The target is a phosphoribosyltransferase domain-containing protein from unclassified Acidobacteriota, possibly just one domain of it: MKRPIHRCRAIGEYDGALRAIVHALKYDGRRSLARPLAARMREQGAAILSGADAVVPVPLHPSRRRERGFDQAYDLARYLGVPVSAALRRVRPTVPQVSLAAARRHGNVRGAFAATRAATALSGKIIVLVDDVRTTGATLDACARALEESGVREVRALTAATVVTRPR

The starting design is a 77-residue minibinder: SLEILRREKDKFLKDLGEYIERHSEGIKPLKQIYNFVAGVAPEDFREVVRVWISDLQKRGLDFQASVLKKIFQRAVN

In silico complex, binder last:
């Protein structure tokens, strides 16, 4: 199994101004920032979104959803101009990905996601996973694997930011 | 109105762009903000800029925050 995600793109690195917007959305409850952030995602990710049948937000852990009162990946997805499918659910808690070493992050999220009944409509379709930040790609890979049995034709990914780990 | 917000955004970008072109010290965060705001719809522009002013202040980048705040205030009056 090798490449569960065919193409992946982010607006840019998770630093500076992009980090500030993403942080305000995630941790300061500024939900209105989803629209301008998604507009940039739509512009920079046009090639990823082209020809896609649905966008699938990466589900937020239920305890985080209760704490925040909203799901930022869903808020981003709804502005991308492609129908949103709630095809994934989170099935168990995972630790925050930014707090783990890259290798352990991948193992930490294995089995954390399952397809929902909505995923049955995705057979033969091109879908785009949507999340706010990509670190190692472990979360996106786990999501793509959870949709594997639904018979999707192609899985792509689009995030607002990516964390770049420099050697040393 | 939307026309007013568009005019404010355009003035903000013009003034910030001129500042960036004329200065060499401490402008990297301002360039990043410029590039992001250029792709933001006029109705979202004010909130995005306010988030960055606050973030720069929290990070101790008070000079950059002051520059951004003055340009923003002049654009929105």
């Amino acid at each position: 199994m090798k490449r569960p995600i065919h193409r992946c793109r982010a607006i840019g690195e998770y630093d500076g101004a992009l980090r500030a917007i993403v942080h305000a959305l995630k941790y300061d409850g500024r939900r209105s920032l989803a629209r301008p952030l998604a507009a940039r995602m739509r512009e920079q990710g046009a090639a990823i979104l082209s020809g896609a049948d649905a966008v699938v937000p990466v589900p937020l852990h239920p305890s985080r959803r209760r704490e925040r009162g909203f799901d930022q990946a869903y808020d981003l997805a709804r502005y991308l101009g492609v129908p949103v499918s709630a095809a994934l659910r989170r099935v168990r808690p995972t630790v925050p990905q930014v707090s783990l070493a890259a290798a352990r992050r991948h193992g930490n999220v294995r089995g954390a996601f399952a397809a929902t009944r909505a995923a049955t409509a995705l057979s033969g379709k091109i879908i785009v996973l949507v999340d706010d930040v990509r670190t190692t790609g472990a979360t996106l890979d786990a999501c793509a694997r959870a949709l594997e049995e639904s018979g999707v034709r192609e899985v792509r990914a689009l995030t607002a930011a990516t964390v770049v780990t420099r050697p040393r | 109105s939307l026309e007013i917000l568009r005019r404010e955004k355009d003035k903000f970008l013009k003034d910030l762009g001129e500042y960036i072109e004329r200065h060499s010290e401490g402008i990297k965060p301002l360039k990043q903000i410029y590039n992001f705001v250029a792709g933001v719809a006029p109705e979202d522009f004010r909130e995005v800029v306010r988030v960055w002013i606050s973030d720069l202040q929290k990070r101790g980048l008070d000079f950059q925050a002051s520059v951004l705040k003055k340009i923003f205030q002049r654009a929105v009056n």

The site on the target is mostly helical. One stretch supplies A17, L18, A20 and I21, and another supplies S32, L33, R35, P36, L37 and R40, with R30 in a loop between them. It is a largely nonpolar patch with several arginines around it, and the binder meets it with its second and third helices and the loop that joins them.

All the complexes here are computer models, so every binding outcome is a prediction rather than a measurement. Each mutant carries one swap, made on the best design so far and judged against it. We call that design the incumbent.

Problem: After I33->V, does the binder bind the target more or less avidly?

Solution: Apparently neither; predicted binding is about the same. Binder I33, in helix 2, only grazes target A17. Valine is one carbon shorter and makes no steady contact with the target, which suggests that this glancing touch is worth little. The starting design remains the incumbent.

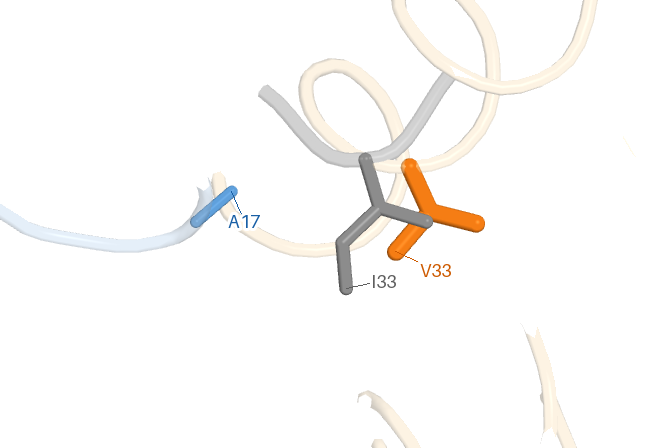
The I33->V swap beside target A17, with the old side chain in gray, the new one in orange and target residues in blue, as in all the close-ups. Dashes in these pictures mark polar contacts in a single prediction; some don't hold up in repeat predictions, and the text doesn't count them.

Problem: Tell me whether F36->L affects how the binder binds the target.

Solution: It seems to: predicted binding weakens sharply. Binder F36, also in helix 2, lies against target I21, L37 and R40, spanning both stretches of the site. With leucine there, the model no longer settles on a reliable binding arrangement. Leucine is still hydrophobic, but it is smaller and has no flat ring, so it probably cannot fill the same space. F36 stays.

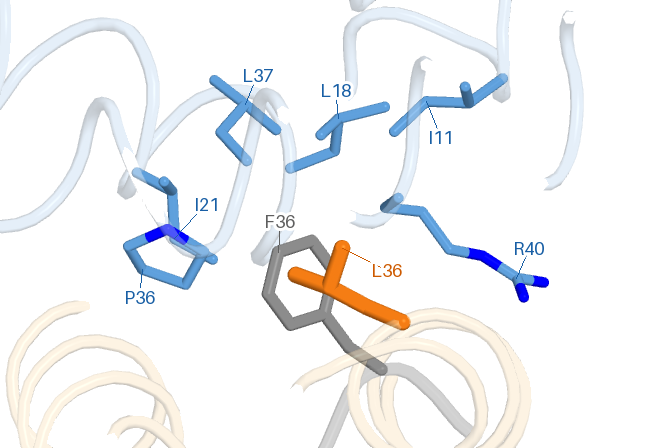
The F36->L swap among target I11, L18, I21, P36, L37 and R40.

Problem: What happens to binding in the F36->N mutant?

Solution: It likely goes down, and a long way. Asparagine offers a short, polar amide where the ring meets target I21, L37 and R40, and no convincing complex emerges. Burying an amide means stripping water from it, and the hydrocarbon side chains of I21 and L37 have no hydrogen bonds to offer in return. That cost plausibly adds to the loss of bulk. The swap is dropped.

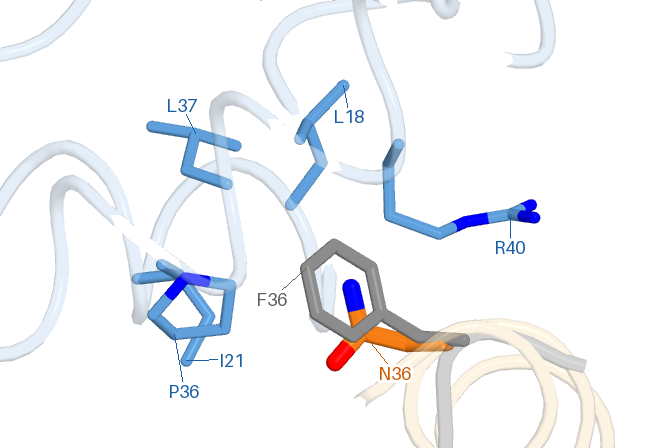
The F36->N mutant laid onto the incumbent's pose, with target L18, I21, P36, L37 and R40.

Problem: True or false: compared with the incumbent, F36->H changes binding to the target very little.

Solution: False; predicted binding deteriorates badly. Histidine keeps a flat aromatic ring, yet the binder's placement again becomes uncertain. Its ring is smaller than phenylalanine's and carries polar nitrogens, so the spot by target I21 and L37 seems to need size and nonpolar character as well as flatness. The incumbent keeps its phenylalanine.

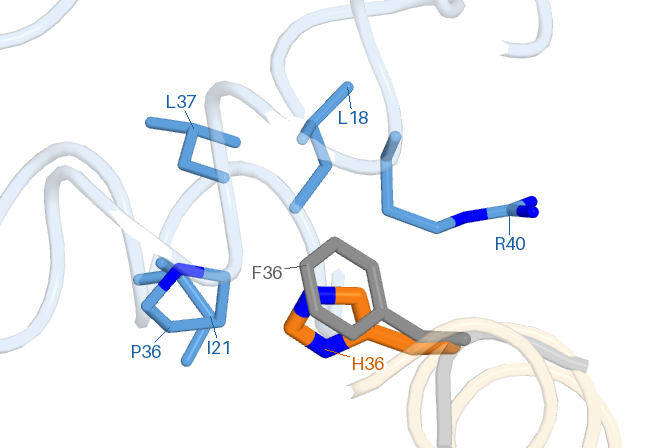
The F36->H mutant superimposed on the incumbent's pose, near target L18, I21, P36, L37 and R40.

Problem: Would V48->E make the binder better?

Solution: Probably not; it looks far worse in the model. Binder V48, in helix 3, rests on target P36, and the glutamate mutant has no dependable pose. An acid might sound attractive at a site with so many arginines, but this position faces a nonpolar proline ring. The likely trouble is a longer, charged side chain forced into a snug hydrophobic contact. V48 is retained.

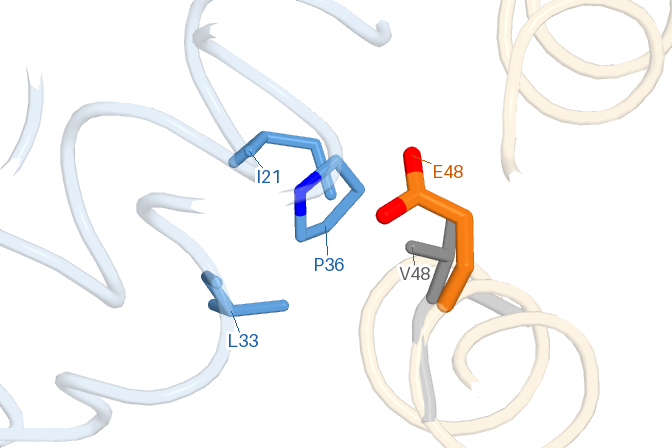
The V48->E mutant laid onto the incumbent's pose, with target I21, L33 and P36.

Problem: Would you expect D44->L to destabilise the binder–target complex?

Solution: Yes, the complex is predicted to be severely destabilised. Binder D44, in helix 3, forms a salt bridge with target R35 while also touching P36. Leucine branches much as aspartate does and could in principle sit against a proline, but it cannot pair with arginine, and the model fails to dock the mutant with confidence. Losing the charge pair is the natural suspect, though added bulk could contribute. The incumbent is unchanged.

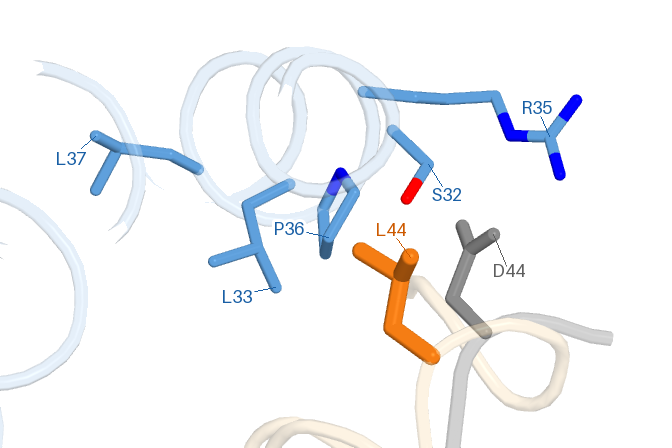
The D44->L mutant placed on the incumbent's pose, alongside target S32, L33, R35, P36 and L37.

Problem: After S66->R, is the binder's hold on the target tighter or looser?

Solution: Tighter, the prediction says. Position 66 lies in binder helix 4, and neither serine nor arginine makes steady contact with the target from there, so the contacts do not explain the gain. Arginine is generally more comfortable in a helix than serine and might steady the binder's fold, but that is a guess. This mutant becomes the incumbent.

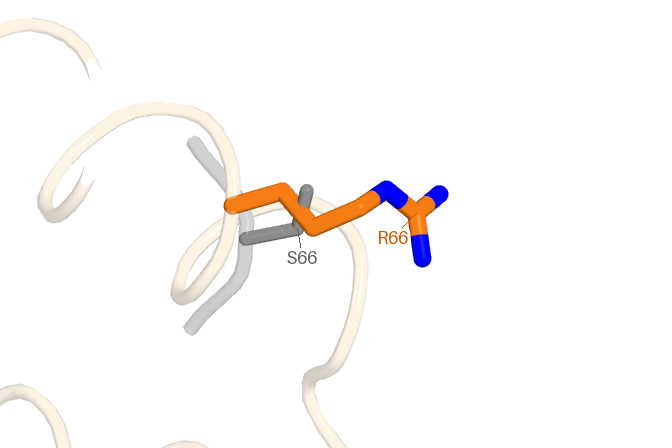
The S66->R swap, with no target residue close enough to be drawn.

Problem: Tell me whether E43->R makes a difference to binding.

Solution: It seems to: predicted binding improves. Binder E43, in helix 3, lies against target R35 without forming a salt bridge. The new arginine also lies against R35, now bringing like charges close together, and elsewhere binder F36 loses a contact with target P36. Neither change is an obvious benefit. Arginines can stack on one another despite their charge, and the neighbouring D44 may soften the repulsion, but the cause remains unclear. R43 joins R66 in the incumbent.

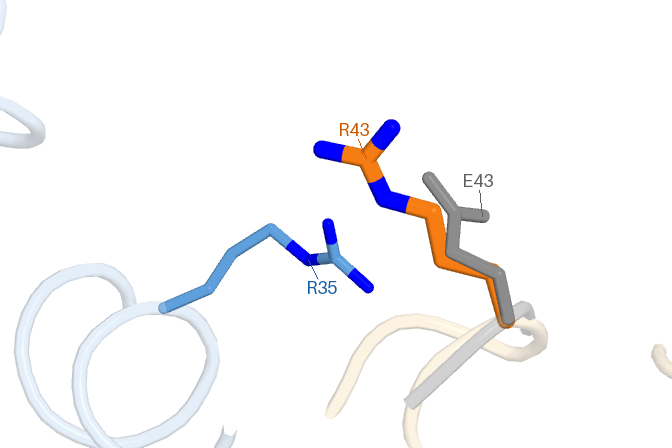
The E43->R swap next to target R35.

Problem: What happens to binding in the I33->T mutant?

Solution: It likely falls steeply. Binder I33 still only brushes target A17, yet with threonine the model cannot place the binder reliably. Valine, tolerated here in the starting design, has almost the same shape as threonine, with a methyl in place of the hydroxyl. That points to polarity as the problem, perhaps because position 33 helps hold the binder's own helices together. I33 stays.

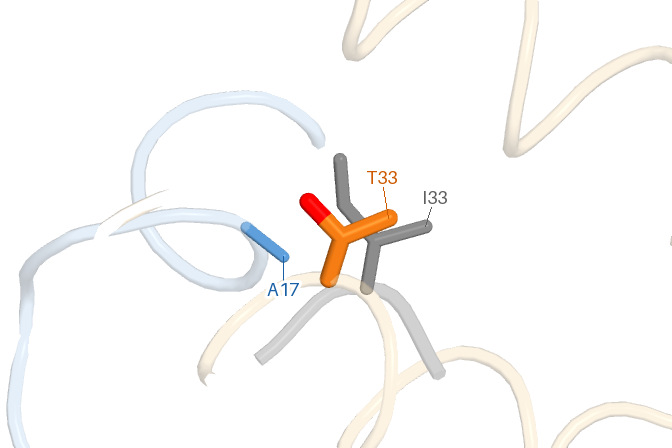
The I33->T swap near target A17.

Problem: True or false: compared with the incumbent, D44->A leaves binding much as it was.

Solution: False; binding is expected to deteriorate greatly. Alanine removes the carboxylate with which binder D44 pairs with target R35, and it has less to set against P36. No well-defined complex results. Since small alanine fares as poorly as the larger leucine, crowding is an unlikely common cause, and the missing salt bridge fits both. The aspartate is kept.

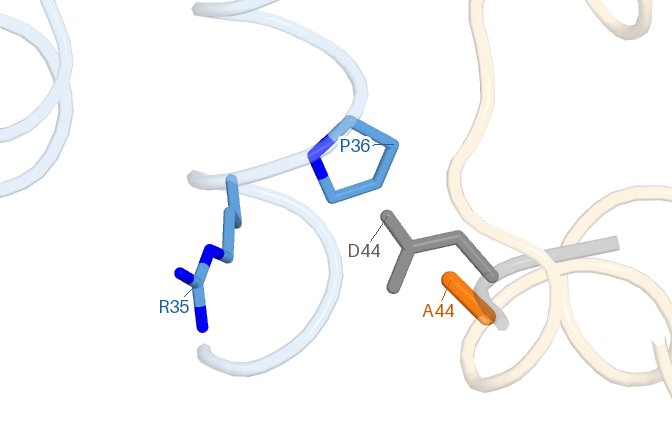
The D44->A swap with target R35 and P36.

Problem: Would F36->I make the binder better?

Solution: Probably not; the prediction is much worse. In the current incumbent, binder F36 nestles against target L18, I21, L37 and R40, and makes a backbone hydrogen bond to R40. With isoleucine, the pose is once more in doubt. Isoleucine is strongly hydrophobic, but it branches close to the backbone and lacks the ring's reach. Taken with leucine, asparagine and histidine, this suggests that the position needs a large, flat, nonpolar side chain. F36 remains.

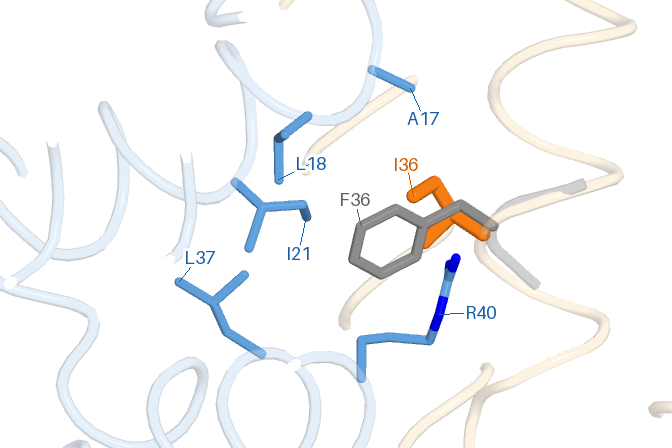
The F36->I mutant laid onto the incumbent's pose, among target A17, L18, I21, L37 and R40.

Problem: Would you expect K58->Y to destabilise the complex?

Solution: Yes, the complex is likely less stable. Binder K58, in helix 3, makes only fleeting contact with target D28, and tyrosine finds no steady partner on the target. Opposite charges attract even without a fixed salt bridge, so the lysine may supply a modest pull that a neutral ring cannot. The incumbent holds on to K58.

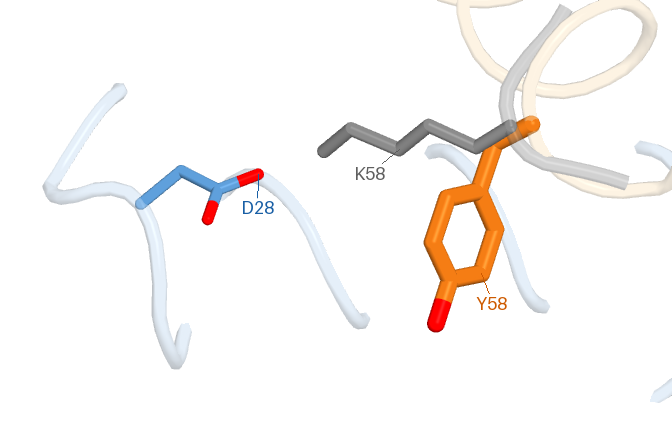
The K58->Y swap near target D28.

Problem: After D55->E, does the binder bind more or less avidly?

Solution: Much less avidly, going by the model. Both acids touch target A20 from binder helix 3, and they differ by just one methylene. The visible change is at binder W52, which loses its hydrogen bond to the backbone of target A17 and its contact with I21, and instead leans on G16 and A20. The longer side chain seems to disturb the seating of this end of the helix, though we cannot tell which lost contact matters. D55 is retained.

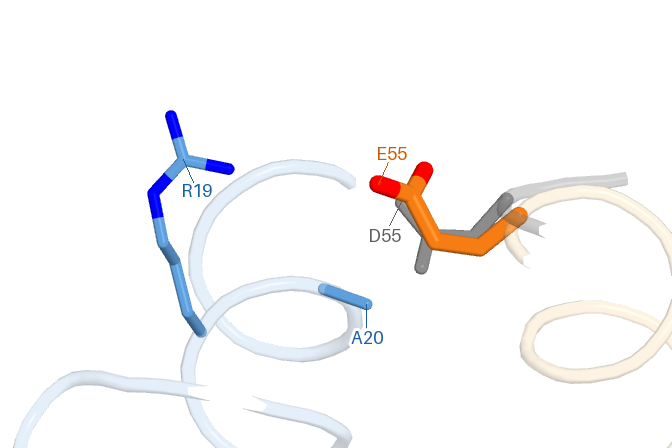
The D55->E swap beside target R19 and A20.

Problem: Tell me whether V40->I affects how the binder binds the target.

Solution: It seems to: modelled binding gets stronger. Binder V40, in the loop between helices 2 and 3, by now only skims target P36. Isoleucine packs against both P36 and R40. Meanwhile binder F36 regains its contact with P36, and binder Q32 gains a hydrogen bond to the backbone of target A17. The extra carbon probably closes a small gap while keeping valine's branched, nonpolar character. I40 goes into the incumbent, alongside R43 and R66.

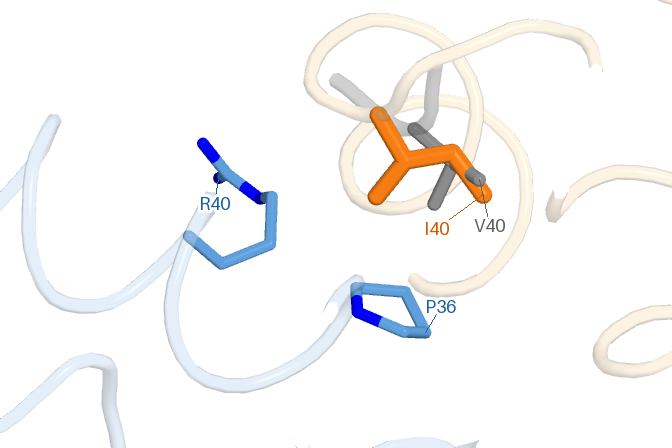
The V40->I swap with target P36 and R40.

Problem: What happens to binding in the W52->L mutant?

Solution: It likely goes up. Binder W52, in helix 3, covers target A17 and I21 and donates a hydrogen bond to the A17 backbone. Leucine keeps the packing but cannot make that bond. Elsewhere, binder V51 gains contact with target R30, while the Q32 hydrogen bond, F36's touch on P36 and V48's touch on I21 all disappear. Those losses make the gain hard to explain from contacts alone, though a smaller side chain may let the helix sit more comfortably. The tryptophan's hydrogen bond appears dispensable, so its loss is probably not the whole story for D55->E. This mutant takes over as the incumbent.

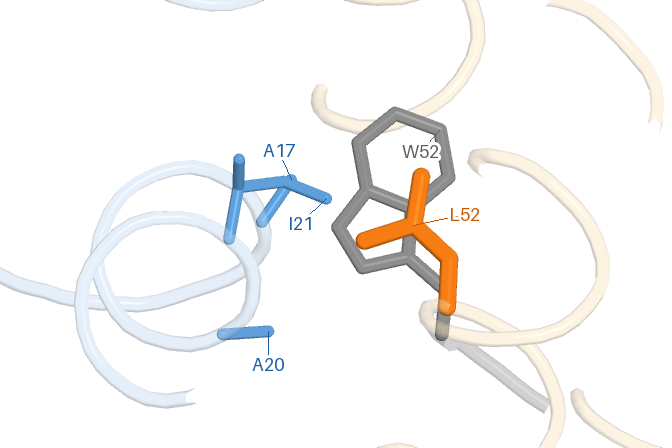
The W52->L swap among target A17, A20 and I21.

The best design overall combines V40->I, E43->R, W52->L and S66->R. It is predicted to bind far better than the starting design, and its interface is modelled with confidence.

Its sequence is: SLEILRREKDKFLKDLGEYIERHSEGIKPLKQIYNFVAGIAPRDFREVVRVLISDLQKRGLDFQARVLKKIFQRAVN

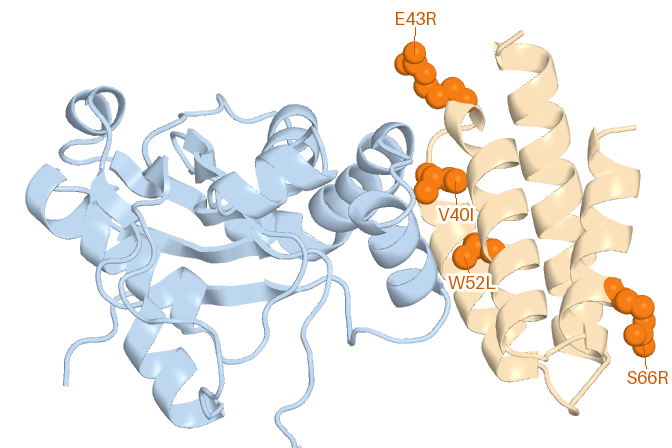
The whole final complex, with the target in pale blue, the binder in pale orange and the side chains that differ from the start as orange spheres.

For this target, the predictions favor a closely fitted hydrophobic centre. Binder position 36 needs phenylalanine against target I21, L37 and R40, and none of the smaller replacements tried comes close. Around it, the models prefer isoleucine at 40 to reach target P36 and R40, valine at 48 on P36, and leucine at 52 on A17 and I21. Binder V51 also covers target I21, though it goes untested.

At the rim, the predictions favor acids placed to pair with the target's arginines. Binder D44 on target R35 looks essential, and the untested binder E47 pairs with target R30 and hydrogen-bonds to S32. The short aspartate suits position 55 beside target A20, and lysine beats tyrosine at 58 near target D28. Arginine is preferred at binder positions 43 and 66, for reasons the contacts leave open.

The changes to avoid, on these predictions, are shrinking F36, putting an acid at 48 or a polar group at 33, neutralising D44 and lengthening D55.